The starting design was an 86-residue helical minibinder that lay with its first helix against the target, a HicB family protein from Schleiferilactobacillus harbinensis. Structures and binding changes alike were predicted by computer, not measured in the lab.

Target sequence: MSDKFIAYPAIFHPTHDARDLYLVKFPDLLHTFTEGYGLADAYLMASDVLAEMNYNQKDLPEPSNPKTFKLENEDFTAVVSANLSAKKRQLRRHVRKNVTIPADLATWAEDADINLSAALAEALAAKHKKMKS

Starting design: SEERYRLRRRLRQIRSLLLMYASISEEDKERLSEVMEKLFEGEEISEDDFEFLRDFVDYASEALKDYPEEYQEIIKEAEELIEELQ

Folding the sequences together gives this model.
């Protein structure tokens, strides 16, 4: 039950504008491109878009050798990784449910600033994991 | 909501395409960033916000008309999600 990780080469294009904008694309992957302001942000956004666009794909193409990419001046390549399982968990659909809880716990939770929806989701996830055969 | 995440994702891609292949004003970049943040944080999307989004995707469709059809598919999905969230 380990998470699924992927890694693909991306092309980073520095624009050298006042905000230090980088444009990022993944030549192997459909619809997988982003931007960031500064190199660090661009790397983080690249990992995020890699997961966001590809977490639900059954058949991903083989990563290319980045030496085959045609680079413009100042472009560079880097291999970017992402955790697809974590992205899937982040994007899990939420539904509204009406529940009733003991009044003393409801009052306590309000006073303690407890997020009831988050607490319920955590409890259900734990129970589901225990019941898995 | 899932629709909010999907819309934010498509708007992010459209912004990247405009930065790569066309143009986007600083005013529109700032306003788009504000709306995308609302989508991510679950804040209410005003009617003025929806009008901006519709104008933005219309502009993008025209600006990217001579590029691969797959870009128009991304824009169409954004249009559908905007309609769904209203």
């Amino acid at each position: 039950m380990s998470d699924k990780f992927i890694a693909y080469p991306a092309i980073f294009h520095p624009t050298h504008d006042a905000r230090d904008l980088y444009l990022v694309k993944f030549p192997d992957l459909l619809h997988t491109f982003t931007e960031g302001y500064g190199l660090a942000d661009a790397y983080l956004m690249a990992s995020d878009v890699l997961a966001e666009m590809n977490y639900n794909q059954k058949d991903l193409p083989e990563p290319s050798n980045p030496k085959t990419f045609k680079l413009e001046n100042e472009d560079f390549t880097a291999v970017v990784s992402a955790n697809l399982s974590a992205k899937k968990r982040q994007l899990r659909r939420h539904v509204r449910k009406n529940v009733t809880i003991p009044a003393d716990l409801a009052t306590w939770a309000e006073d303690a600033d407890i997020n009831l929806s988050a607490a319920l989701a955590e409890a259900l996830a734990a129970k589901h994991k225990k019941m898995k055969s | 909501s899932e629709e909010r995440y999907r819309l934010r994702r498509r708007l992010r891609q459209i912004r990247s395409l405009l930065l790569m292949y066309a143009s986007i004003s600083e005013e529109d970049k700032e306003r788009l960033s504000e709306v995308m943040e609302k989508l991510f944080e679950g804040e209410e999307i005003s009617e003025d916000d929806f009008e901006f989004l519709r104008d933005f995707v219309d502009y993008a469709s025209e600006a990217l008309k001579d590029y691969p059809e797959e870009y128009q598919e991304i824009i169409k999905e954004a249009e559908e999600l905007i309609e769904e969230l209203q």

Along that helix, R12 formed salt bridges with target D48 and E52 and touched target V49, while R9 rested against target E52 and M53. Q13 hydrogen-bonded to the backbone of target H31 and joined S16, L17 and M20 around target F33. R15 paired with target E35, and Y5 leaned on target L91. From the fourth helix, I74 reached target H31. Throughout, residues belong to the binder unless marked as the target's.

## Round 1

With R12D and I74L, the predicted complex seemed far more loosely bound. Aspartate put a negative charge where arginine had paired with two target carboxylates, so repulsion was plausible. No reliable pose emerged, however, and the change beside target H31 may also have contributed.

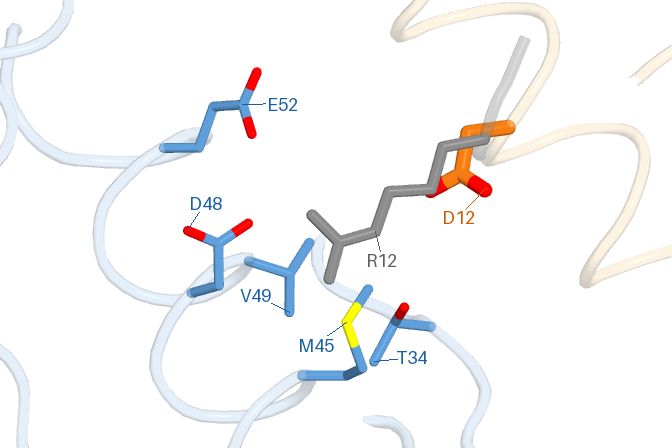
R12D near target D48, V49 and E52, with the old side chain gray, the new one orange and target residues blue. Each close-up shows one of several predicted models, with close polar atoms joined by dashes; some don't hold up in repeat predictions, and the text doesn't count them.

## Round 2

In a word, the prediction for R12P with Q13N was worse, and by a wide margin. The binder could not be placed with confidence. Proline removed the salt-bridging charge and probably disturbed the helix, while the shorter asparagine may have fallen short of target H31.

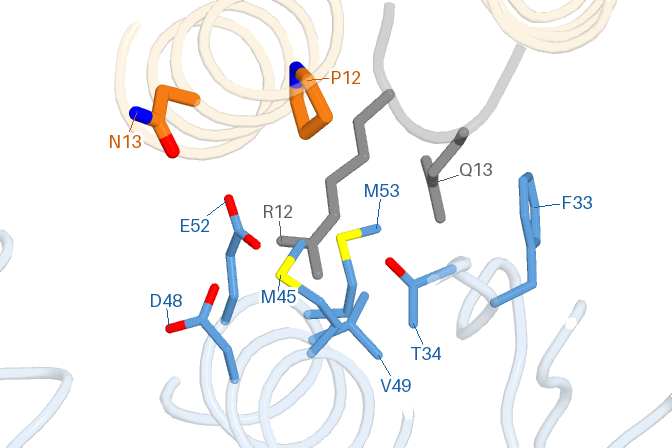
R12P and Q13N, with target F33, D48, E52 and M53.

## Round 3

Against the incumbent, still the starting design, R12P, Q13F and L17Y were computed to bind far more weakly. No dependable pose resulted. Larger aromatic groups at two positions facing target F33 evidently did not offset the likely cost of proline, and may have added crowding.

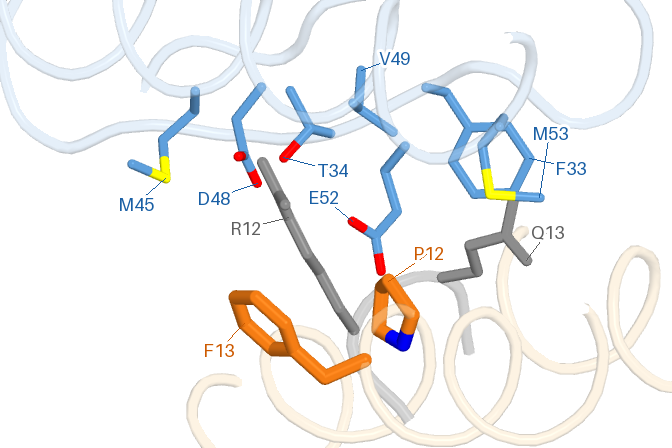
R12P and Q13F, with target F33, D48, E52 and M53.

## Round 4

With Y5W and R12M, the modelled interaction suffered. Tryptophan enlarged the ring that had met target L91, and methionine kept much of arginine's length without its charge. Lost ion pairing was a reasonable explanation, but the pose was too uncertain to confirm it.

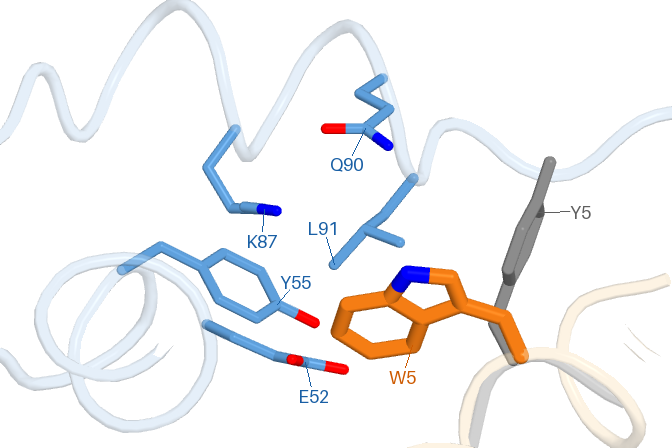
Y5W laid onto the earlier pose, with target K87, Q90 and L91.

## Round 5

The binding prediction for R9F, S16N and L19K was a large loss. These mutations removed a positive charge beside target E52 and altered two contacts with target E35, including the serine's hydrogen bond. Without a trustworthy pose, the cause remained open.

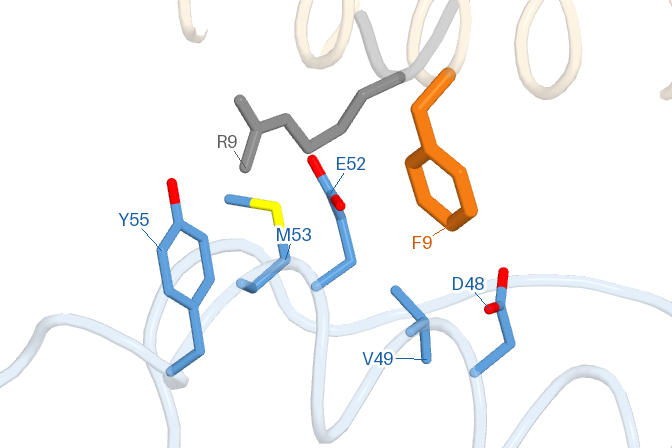
R9F, with target V49, E52 and M53.

## Round 6

In the R9E and R12E variant, binding was expected to be far weaker than in the incumbent. Both arginines facing the acidic patch at target D48 and E52 had become acids themselves, suggesting repulsion. No convincing placement was found, and the starting design stood.

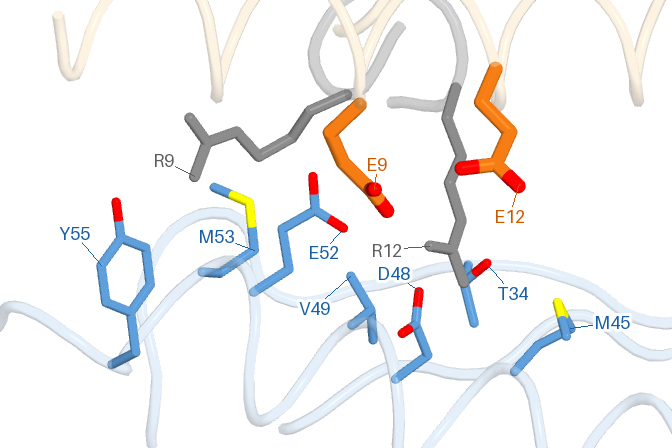
R9E and R12E, with target D48, E52 and M53.

## Round 7

With E2M and S16A, the modelled complex seemed more tightly bound, and this variant became the incumbent. E2 had lacked a steady partner, whereas methionine made a hydrophobic contact with target L91. Alanine gave up serine's hydrogen bond and only grazed target L23 and E35.

The binder also shifted. R12 lost its salt bridges to target D48 and E52, while R9 gained one to target D48 and a hydrogen bond to target T34. Either mutation could have driven the improvement.

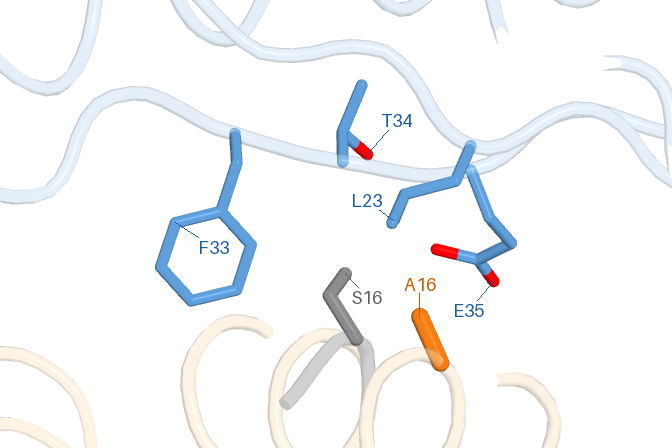
S16A, with target L23, F33, T34 and E35.

## Round 8

For R12E with E70L, the computed verdict was neutral, and neither was kept. R12 had by now paired with target E35; glutamate faced that like charge but hydrogen-bonded to target T34. L70 still touched target L30 and H31, without glutamate's hydrogen bond. Position 12 appeared more tolerant in the shifted pose, perhaps because R9 now served the acidic patch.

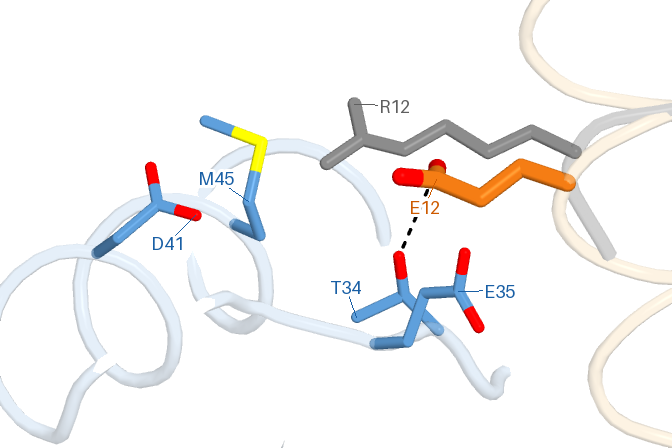
R12E, with target T34, E35, D41 and M45.

## Round 9

Compared with the incumbent, M2E with I24L gave weaker predicted binding. The restored glutamate only brushed target L91, and Y5 lost a hydrogen bond to target E52. Loop position 24 had no steady contact in either form, making the loss of methionine's packing the likelier cause.

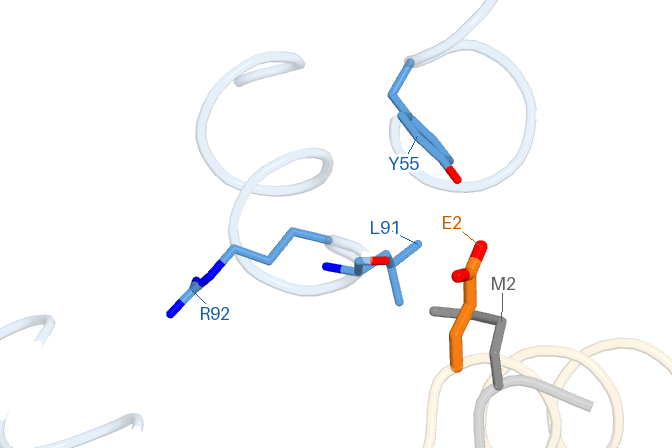
M2E, with target Y55, L91 and R92.

## Round 10

With M2E, R9K and M20N, the predicted interaction suffered badly, and no reliable pose remained. Polar groups replaced the methionines that had touched target L91 and L23. Lysine kept the charge at position 9, but may not have matched arginine's ability to engage target T34, D48 and E52 at once.

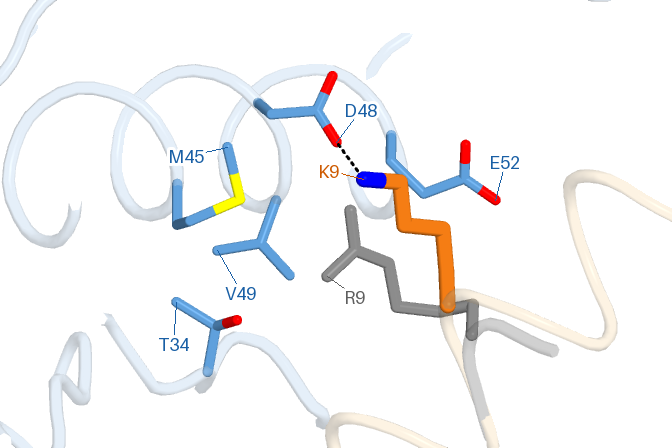
R9K, with target T34, D48 and E52.

## Round 11

The computed call for R9L with Q13A was a loss. Leucine still lay against target E52 but could form no salt bridges, and alanine surrendered glutamine's hydrogen bonds to the backbone of target H31 and F33. The binder shifted, and E70 and E73 left target H31, suggesting that one or both original side chains had held it in register.

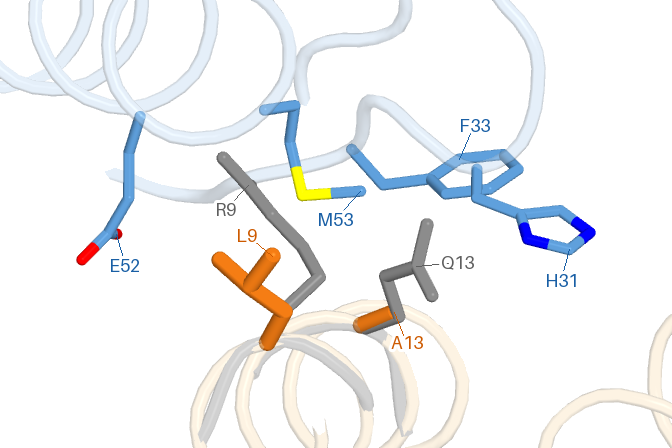
R9L and Q13A, with the old binder laid onto the new pose beside target H31, F33 and E52.

## Round 12

In the E3L, Y21D and S46T variant, predicted binding was about as strong as in the incumbent. None of these positions, two in the first helix and one in a loop, touched the target steadily before or after. The variant was not retained.

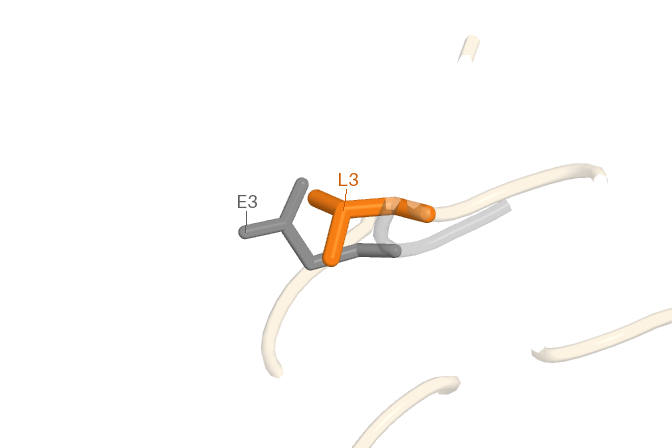
E3L, with no target residue near enough to draw.

## Round 13

With L17A, Y21D and F40Y, the modelled complex seemed tighter, and all three were carried forward. Alanine still met target F33, so leucine's bulk appeared dispensable. Position 21 and the second helix's position 40 remained without steady partners.

Elsewhere, R12 gained a salt bridge to target D41, R15 a hydrogen bond to target Y37, and A16 a contact with target T34, while Y5, R10 and L19 lost contacts. A smaller residue at 17 may have let the helix settle differently, though it was never tested alone.

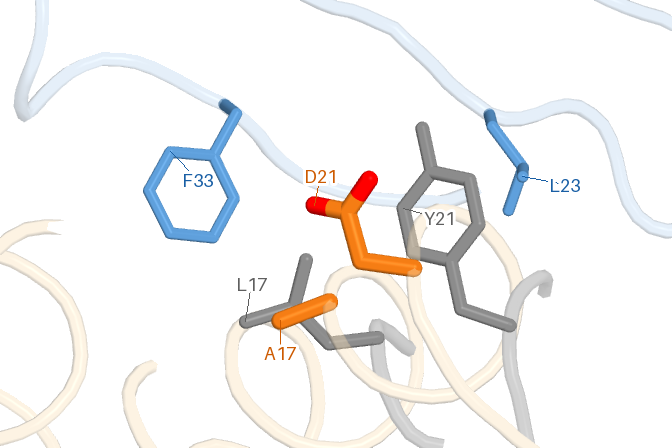
L17A and Y21D, with target L23 and F33.

## Round 14

In brief, the prediction for R8E with P68M was far better, and both joined the incumbent. Neither position 8 in the first helix nor loop position 68 contacted the target steadily, before or after. R9 gained packing against target M45 but lost its bonds to target T34 and E52, and R12 lost its salt bridge to target E35. These contacts did not explain so large a gain.

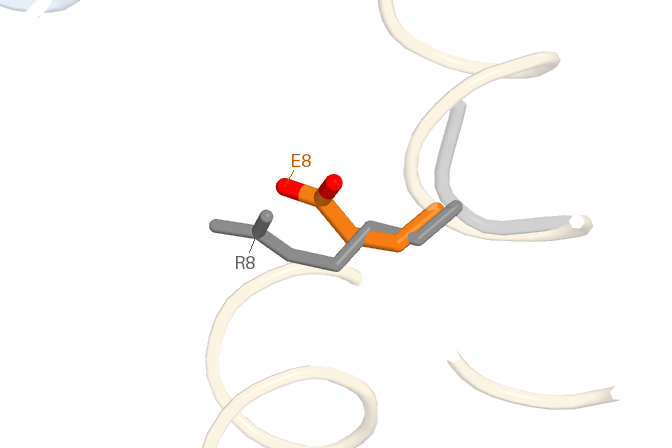
R8E, with no target residue near enough to draw.

## Round 15

Set against the incumbent, A16R, S33G and M36Q gave far weaker computed binding. The binder adopted a different pose. Whereas A16 had sat lightly by target F33 and E35, arginine paired with target D48 and E52. In the second helix, positions 33 and 36 moved from around target Y37 to target H31 and F33, respectively. Arginine may have been too large for the original site, while glycine removed the hydroxyl available to bond with target Y37.

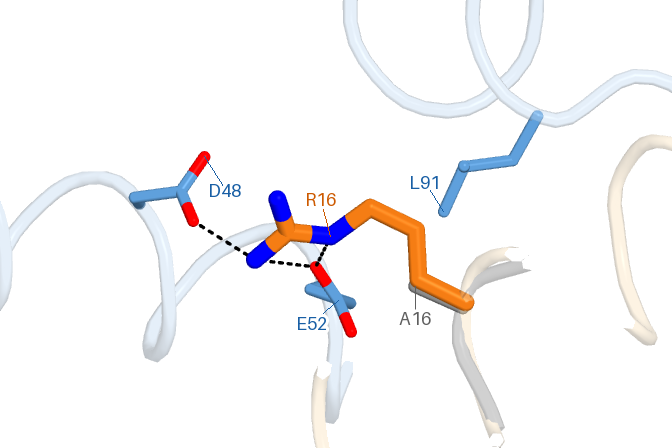
A16R, with the old binder laid onto the new pose beside target D48, E52 and L91.

## Round 16

With E70R and Y71F, the modelled interaction suffered greatly. In the fourth helix, E70 had hydrogen-bonded to target H31 and Y71 had rested on target F33. R70 instead paired with target E52, and both new side chains met target M53. The reversed charge may have drawn the binder out of register, as M2 left target L91 and Y5 lost hydrogen bonds to target D48 and K87.

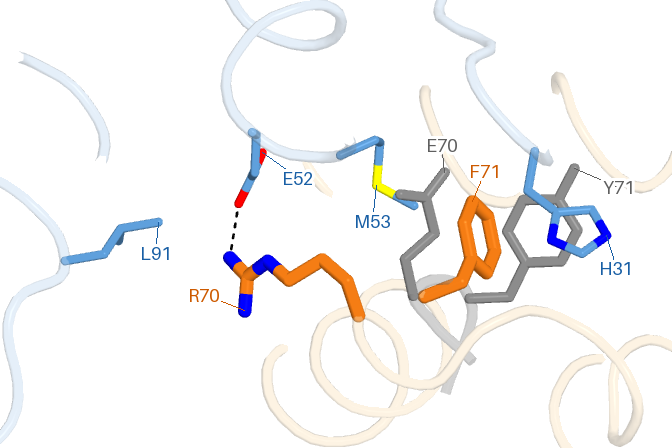
E70R and Y71F, with the old binder laid onto the new pose beside target H31, E52 and M53.

## What the target favored

The best design came from round 14. It carried E2M, R8E, S16A, L17A, Y21D, F40Y and P68M, and was predicted to bind far better than the start, with a confidently modelled interface.

Final design: SMERYRLERRLRQIRAALLMDASISEEDKERLSEVMEKLYEGEEISEDDFEFLRDFVDYASEALKDYMEEYQEIIKEAEELIEELQ

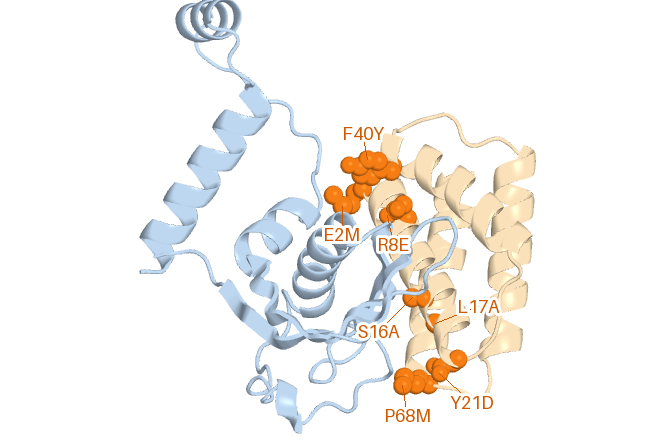
The final complex, with the target pale blue, the binder pale orange and side chains that differ from the start as orange spheres.

The predictions favored an interface carried mainly by the first helix. At one end, hydrophobic M2 and aromatic Y5 covered target L91. Arginines at 9, 10, 12 and 15 met target D48, E52, D41 and E35, respectively, and glutamine at 13 bonded to the target backbone. Small residues suited positions 16 and 17, while nonpolar L19 and M20 lay against target L23 and F33.

The second helix added polar support, with K29 and E30 pairing with target D17 and R19, and S33 bonding to target Y37. The fourth offered hydrogen-bonding glutamates at 70 and 73 to target H31, and the hydrophobic surfaces of Y71 and I74 to target F33.

Because mutations always came in groups, single-position lessons remained inferences. The predictions argued against proline within the first helix, acids at both 9 and 12, replacing R9 or Q13, and glutamate at 2. They also disfavored arginine at 16 or 70, where new salt bridges came with a displaced binder and much weaker predicted binding.